# Fitting a nanobody to a PepSY-like domain

How do you hold a surface that is both oily and charged? The site before us is made largely of β-strands, with aromatic and aliphatic side chains lying among glutamates and an arginine. A binder has to cover the nonpolar patches without leaving those charges short of partners.

Our target is a beta-lactamase-inhibitor-like PepSY-like domain-containing protein from a Bacteroidota bacterium.

Target sequence: MKKNVIFLLLMAVTLSVFAKTPNGDKVDPFIEAKFKKEFGSSVNVSWKNVEGIYVATFIDKGTTKDVYYFDNGDILGFGKSVPRNMLPESTKELINERISSGLIQTVYEFRETGAPTRYFVTVVSKTYSLIVAANEFGQFEVLQKIKNKSFAE

Our binder is a nanobody of 126 residues.

Starting sequence: QVQLVESGGGLVQAGGSLRLSCAVSGRTSSIFAVGWFRQAPGKEREFVATISRYNGKTLYADSVKGRFTISRDTAKNMVFLQMNSLKIEDTALYYCAVRPILLPGSSVDPESYLYWGQGTQVTVSS

Computed backbone of the complex, before any changes:
Amino acid sequence: MKKNVIFLLLMAVTLSVFAKTPNGDKVDPFIEAKFKKEFGSSVNVSWKNVEGIYVATFIDKGTTKDVYYFDNGDILGFGKSVPRNMLPESTKELINERISSGLIQTVYEFRETGAPTRYFVTVVSKTYSLIVAANEFGQFEVLQKIKNKSFAE
Amino acid sequence: QVQLVESGGGLVQAGGSLRLSCAVSGRTSSIFAVGWFRQAPGKEREFVATISRYNGKTLYADSVKGRFTISRDTAKNMVFLQMNSLKIEDTALYYCAVRPILLPGSSVDPESYLYWGQGTQVTVSS
């Protein structure tokens, strides 16, 4: 068989094998029980363990929500994606002033226990993406800059 | 805005020990993890150890497991790297760094760390 025919078959097989399934990390039954007590036993939840923080992801009233647990079961905080218009106007103005060539792509609201609400905002341009933390008091910080990759194809 | 100051580097004989300190100041409520990285001349910056602020979970590079211990003093906002059984290959500029958020990246990746100290030199001689 010619080399090119075998290569095409391998490419087709590899593309189909990595269809993503729901990711469930192992969660301590104690933490899972706390979630079920608070949100109900019939809620369809996906778990991730991010370096010792357990994150429960589920749909509540049509909105995807996250609950962040410490490994002792205490709640670190709550997160959800929100529309851009949920950002305070002063925060939107500050982002537009400092990052004039970027577009706000996503807004993630994070309510850490015992702290003011923070917004994690993804700002996208042709050459980079920024992750920005902001609060309702006009404080603003760029947390990460990610260069966009070029495709050679 | 987080500031980091490393100390405790120096010259030490192979088989010896050093303890590095990292003083973390500023807006510390946004810290997910504090890590140690090192860079030898002509090499890329490499992961050494990290400690989670929230639960104290630690991770180590394979090259330092069993010899190095990362720890913290939360009351003083200090992170330490105890380095035992030092080898010539441990010679490098050692940096502490802060990873400010949970979601993007990994605590073993230097690109996940936003704030960096100026570094402290560790030199291991035979």

Numbering runs sequentially along each chain and follows no antibody scheme. Every structure and binding outcome here is a computational estimate, and none has been measured. Each trial is compared with the working design, the best one so far, and every change is made in the binder.

## CDR3 at the L143 edge

We begin with P100->M, at a CDR3 proline that has no lasting contact with the target. Predicted affinity rises, and this becomes the working design. The methionine only grazes target L143, but other contacts change too. Binder I101 meets target F110, binder R53 forms a salt bridge with target E112, and binder Y54 trades its hydrogen bond to E112 for packing. Removing the proline's backbone constraint may let the loop settle better.

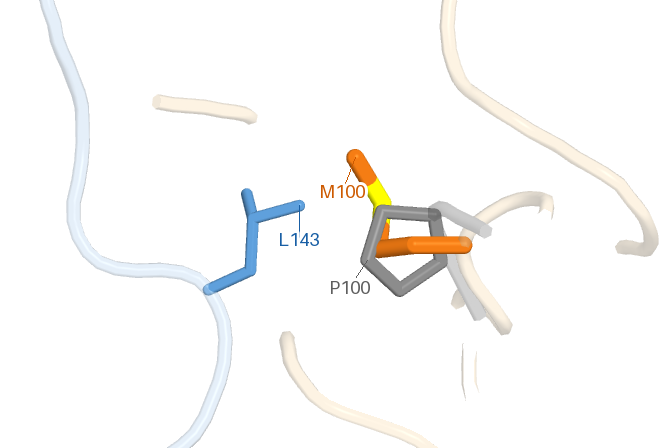
P100->M near target L143, with the old side chain gray, the new one orange and target residues blue. Dashes in these pictures mark polar contacts in a single prediction; some don't hold up in repeat predictions, and the text doesn't count them.

Next comes L103->Q, where the leucine lies against target I131, L143 and Q144. The variant outperforms in silico, so we keep it. Glutamine retains only L143, and the pose shifts: binder R27 hydrogen-bonds to target Q139, and binder P104 reaches L143. The R53 bridge, Y54's packing on E112 and a hydrogen bond from binder S30 to target R118 all go. A polar side chain may suit this edge, though the gain could come from the repositioning.

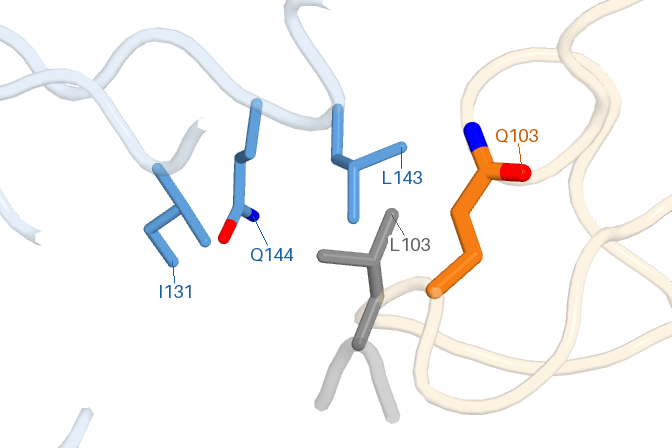
L103->Q with target I131, L143 and Q144.

## The aromatic face and the E141 rim

In F32->I + Y115->R, the CDR1 phenylalanine rests on target F18, E51 and I53, while the CDR3 tyrosine hydrogen-bonds to target E141. The pair is predicted to be severely damaging, and we drop it. No reliable complex emerges. Arginine might seem a natural partner for E141, but two aromatic rings disappear together, and we cannot say which loss matters.

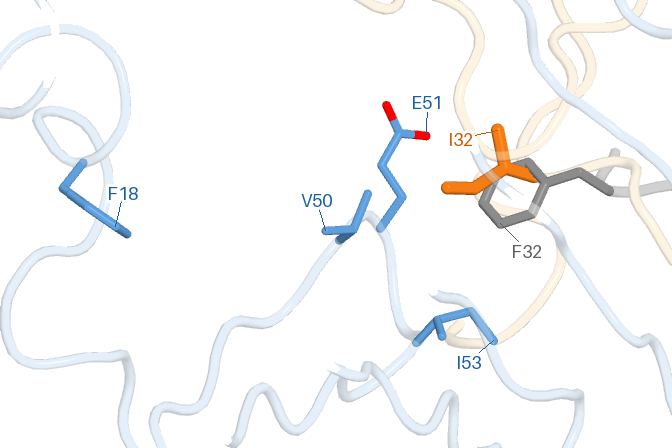
F32->I with target F18, V50, E51 and I53.

L114->Q alters a CDR3 leucine that now leans on target E141. This underperforms in silico, and leucine stays. The glutamine just brushes target L143 and Q144. In the shifted pose, binder S30 regains its bond to R118, but R27 loses its packing against Q139, and P104 leaves L143 and Q144. Leucine's nonpolar bulk probably helps seat this rim.

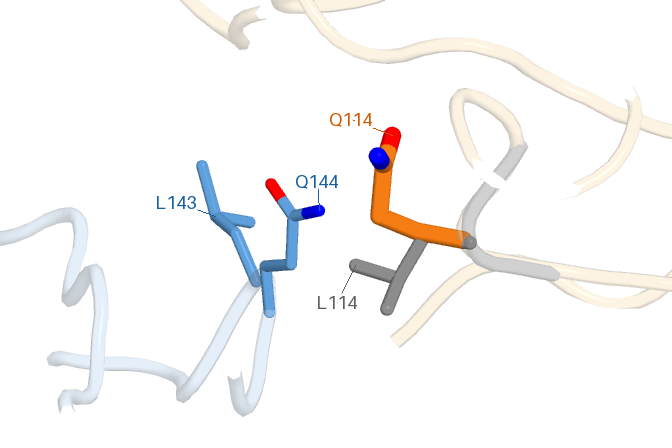
L114->Q with target L143 and Q144, the old binder superimposed on the new pose.

Now take F32->L + Y54->S. F32 sits on target F18, E51 and I53, while Y54, in CDR2, covers target F70 and L76 and hydrogen-bonds to E112. Predicted affinity falls steeply, so neither is kept. The binder cannot be placed with confidence. Smaller side chains plausibly leave this face uncovered, but again neither change is tested alone.

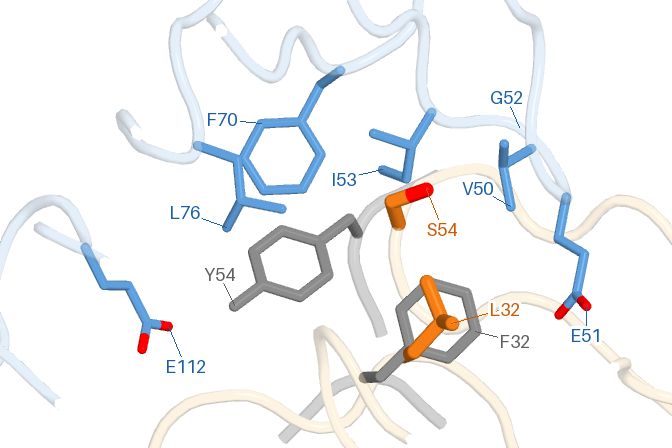
F32->L + Y54->S with target residues including E51, I53, F70, L76 and E112.

## The middle of CDR3

L102->P + G105->S pairs two very different positions. L102 nestles among target V17, F18, Y68, Y108, F110 and F120, whereas G105 has no stable contact. The variant underperforms badly in silico and is set aside, with no credible pose. Proline could both underfill the hydrophobic pocket and distort the loop, although the serine may be disruptive in its own right.

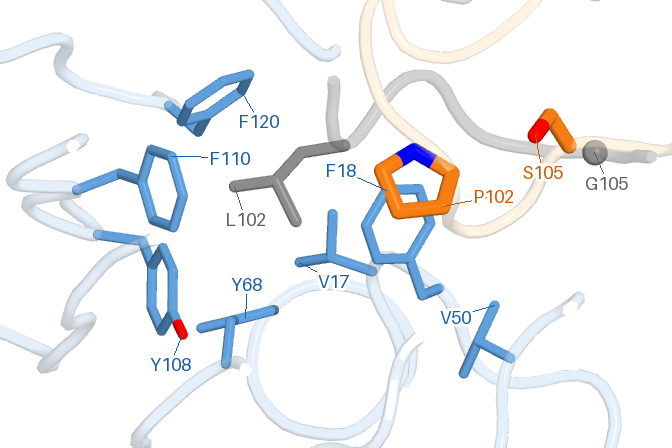
L102->P + G105->S modelled on the earlier pose, with target residues including V17, F18, Y68, Y108, F110 and F120.

One step back along the loop, I101->P replaces an isoleucine touching target F110. It is predicted to be very damaging, and we retain isoleucine. With no dependable structure to inspect, we can only infer that proline, which restricts the backbone and lacks an amide hydrogen, fits poorly beside L102.

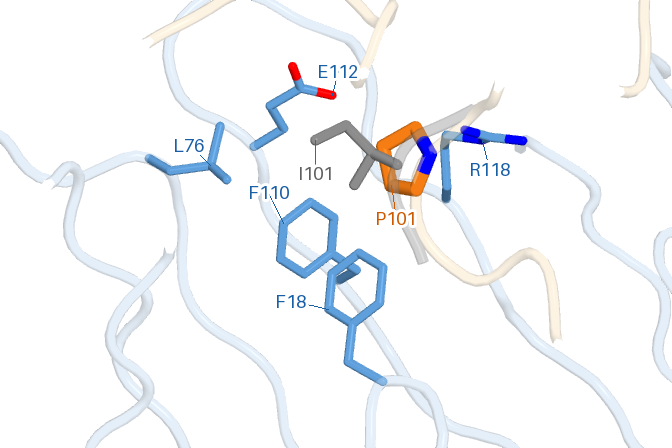
I101->P modelled on the earlier pose, with target F18, L76, F110, E112 and R118.

S106->G removes a side chain that only skims target E51. Predicted affinity falls, so serine remains. The glycine makes no lasting contact, and the binder adopts a different pose. So faint a contact hardly explains this, but added flexibility might.

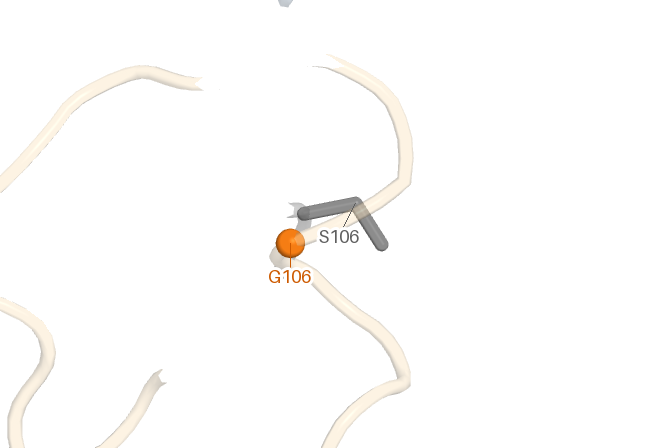
S106->G, with the old binder superimposed on the new pose and no target residue near enough to draw.

Its neighbor S107 hydrogen-bonds to target E51 through both backbone and side chain, and here we try S107->A. The change is predicted to be damaging and is not kept. Alanine hardly reaches E51, and both bonds vanish. The hydroxyl likely holds this stretch against the carboxylate.

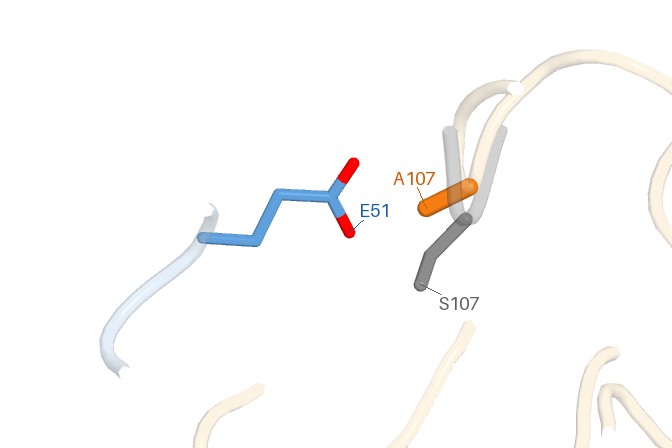
S107->A with target E51.

With Q103->V we return to the glutamine resting on target L143. Valine underperforms in silico, and glutamine stays. The new side chain merely grazes target L9 as the pose moves. Binder S30, M100 and E111 gain contacts, but R27 loses packing with target Q139, F32 with I53, and P104 with L143. Since glutamine outperforms both leucine and valine in these predictions, a flexible polar residue seems to suit this position.

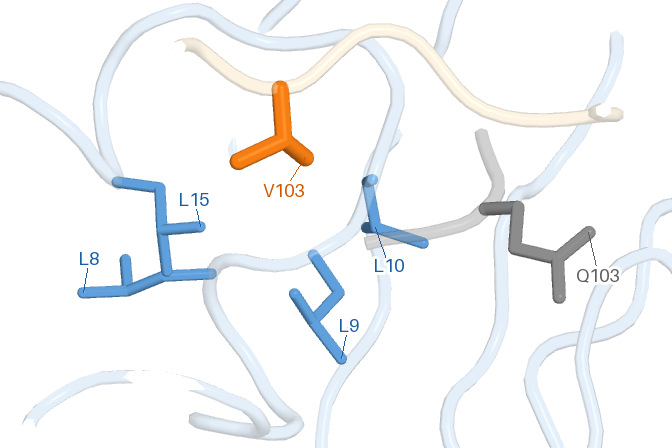
Q103->V with target L8, L9, L10 and L15, the old binder superimposed on the new pose.

## CDR1 opposite R118

R27->T + S30->E rearranges the charges in CDR1. R27 lies against target Q139, hydrogen-bonds to it and forms a salt bridge with E141, though it sits near the like-charged R118. S30 makes only glancing contact with R118. Predicted affinity falls, and we keep neither change. E30 does form a salt bridge with R118, but T27 has no persistent contact. The new bridge apparently fails to repay what is lost, although the two effects are not separated.

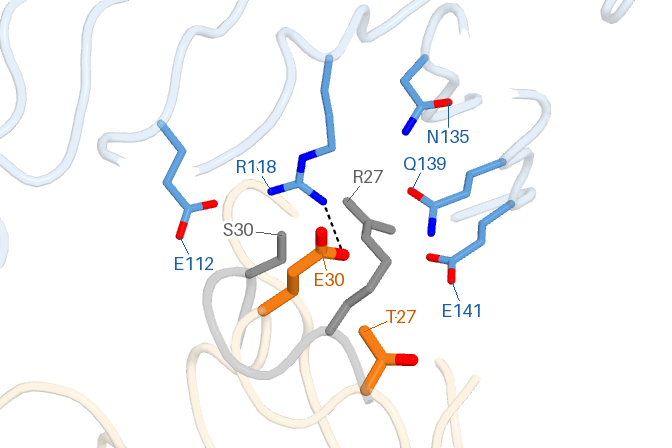
R27->T + S30->E with target E112, R118, N135, Q139 and E141.

## CDR3 around E51 and F110

S107->T adds a methyl group to the serine whose backbone and hydroxyl bond to target E51. It underperforms in silico, so we stay with serine. Threonine keeps the backbone bond and presses against E51, but the side-chain bond is gone. Branching probably turns the hydroxyl away from its partner.

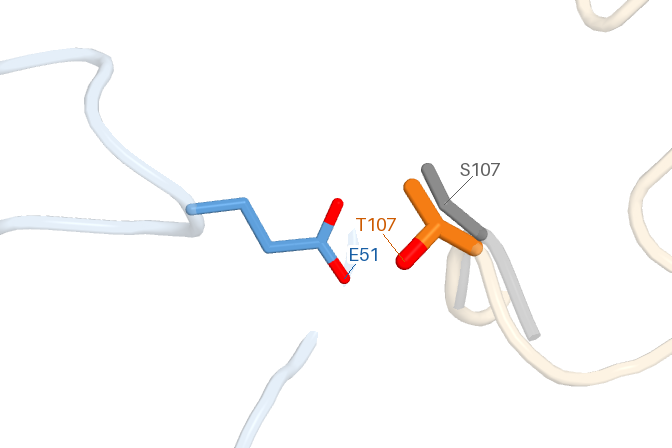
S107->T with target E51.

S107->R swaps the same hydrogen-bonding serine for a positive charge. Predicted affinity drops sharply, and the change is discarded. No trustworthy pose is found. Taken with alanine and threonine, this suggests that the position needs a small, precisely placed hydroxyl, and that opposite charge cannot make up for excess bulk.

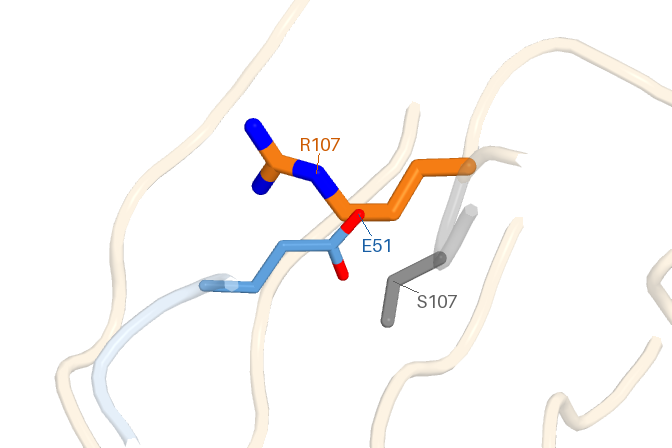
S107->R with target E51.

R99->Q concerns the CDR3 arginine that forms a salt bridge with target E51. It is predicted to be highly damaging, and arginine remains. The complex no longer takes a convincing shape. Glutamine can donate hydrogen bonds but is shorter and neutral, so the ion pair is probably an anchor.

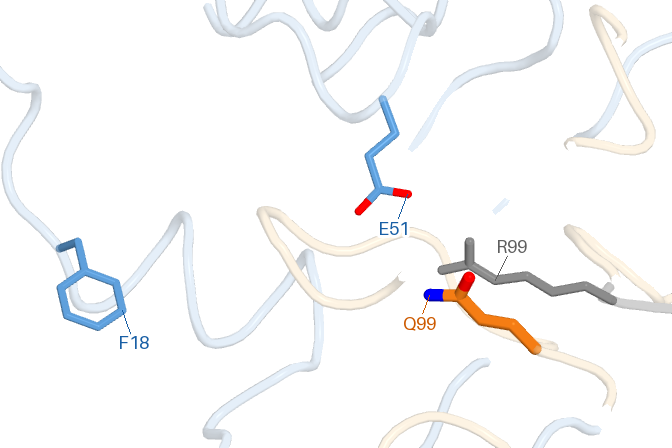
R99->Q with target F18 and E51.

G105->A adds a methyl at a glycine with no regular target contact. The variant underperforms heavily in silico and is dropped, with no well-defined pose. Contacts do not explain this. The loop may need backbone angles that glycine adopts most easily, which would also fit the earlier variant carrying serine here.

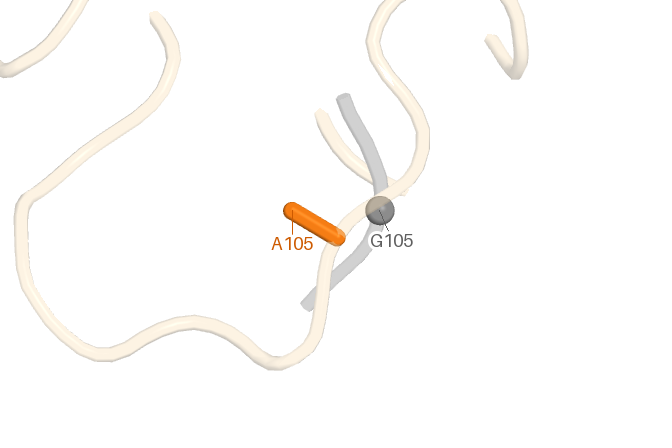
G105->A, with no target residue near enough to draw.

I101->Y puts an aromatic ring where isoleucine meets target F110. Predicted affinity plunges, and the working design stands. No secure placement emerges. Considering proline as well, this spot seems to require a particular shape, and tyrosine may simply be too large.

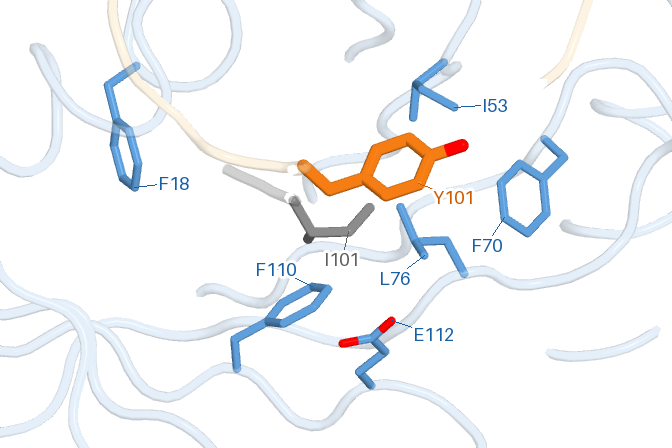
I101->Y with target F18, I53, F70, L76, F110 and E112.

## CDR1 beside E112 and R118

S29->Y + S30->G changes adjacent serines, which only lightly touch target E112 and R118, respectively. The pair is predicted to be strongly advantageous and becomes the working design. Y29 spreads over target A115, P116 and R118 and hydrogen-bonds to Q139. G30 skims E112 and R118, and binder Y54 regains its packing against E112. The tyrosine plausibly fills unused surface while glycine gives it room, but the credit belongs to the pair.

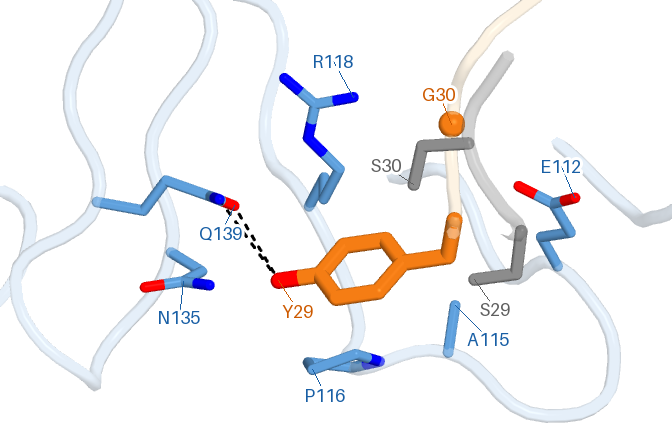
S29->Y + S30->G with target E112, A115, P116, R118, N135 and Q139.

## The whole interface

The best design overall carries S29->Y + S30->G + P100->M + L103->Q. It far outperforms the starting nanobody in silico, though its predicted interface is only moderately confident.

Final sequence: QVQLVESGGGLVQAGGSLRLSCAVSGRTYGIFAVGWFRQAPGKEREFVATISRYNGKTLYADSVKGRFTISRDTAKNMVFLQMNSLKIEDTALYYCAVRMILQPGSSVDPESYLYWGQGTQVTVSS

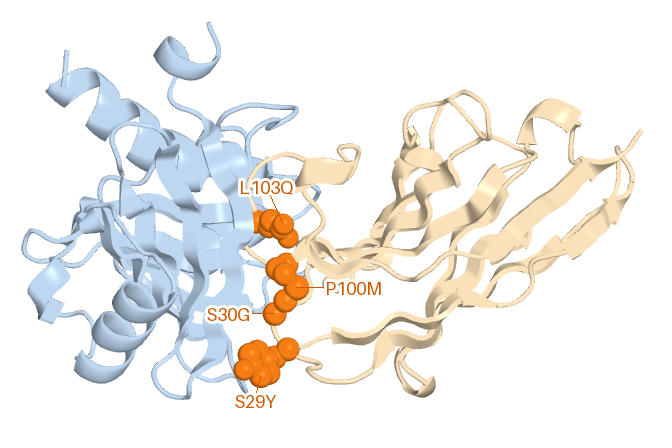
The final complex, with the target pale blue, the binder pale orange and side chains that differ from the start as orange spheres.

So what does this target want? The predictions favor a CDR3 that meets target E51 with an arginine at binder position 99 and a serine at 107. They favor isoleucine at 101 against target F110, with L102 in the neighboring hydrophobic pocket. Methionine at 100, glutamine at 103, glycine at 105 and serine at 106 appear to support the loop's fit, while leucine is preferred at 114.

Around that core, the favored design keeps binder F32 and Y54 on the nonpolar face, R27 and Y115 at target E141, and Y29 with G30 beside the target's A115–R118 loop. These residues, like L102, were changed only in pairs, so their individual roles are less certain.

The predictions argue against proline or a large ring at 101, a side chain at 105, neutralizing R99, and giving up established contacts for a charge pair that merely looks complementary.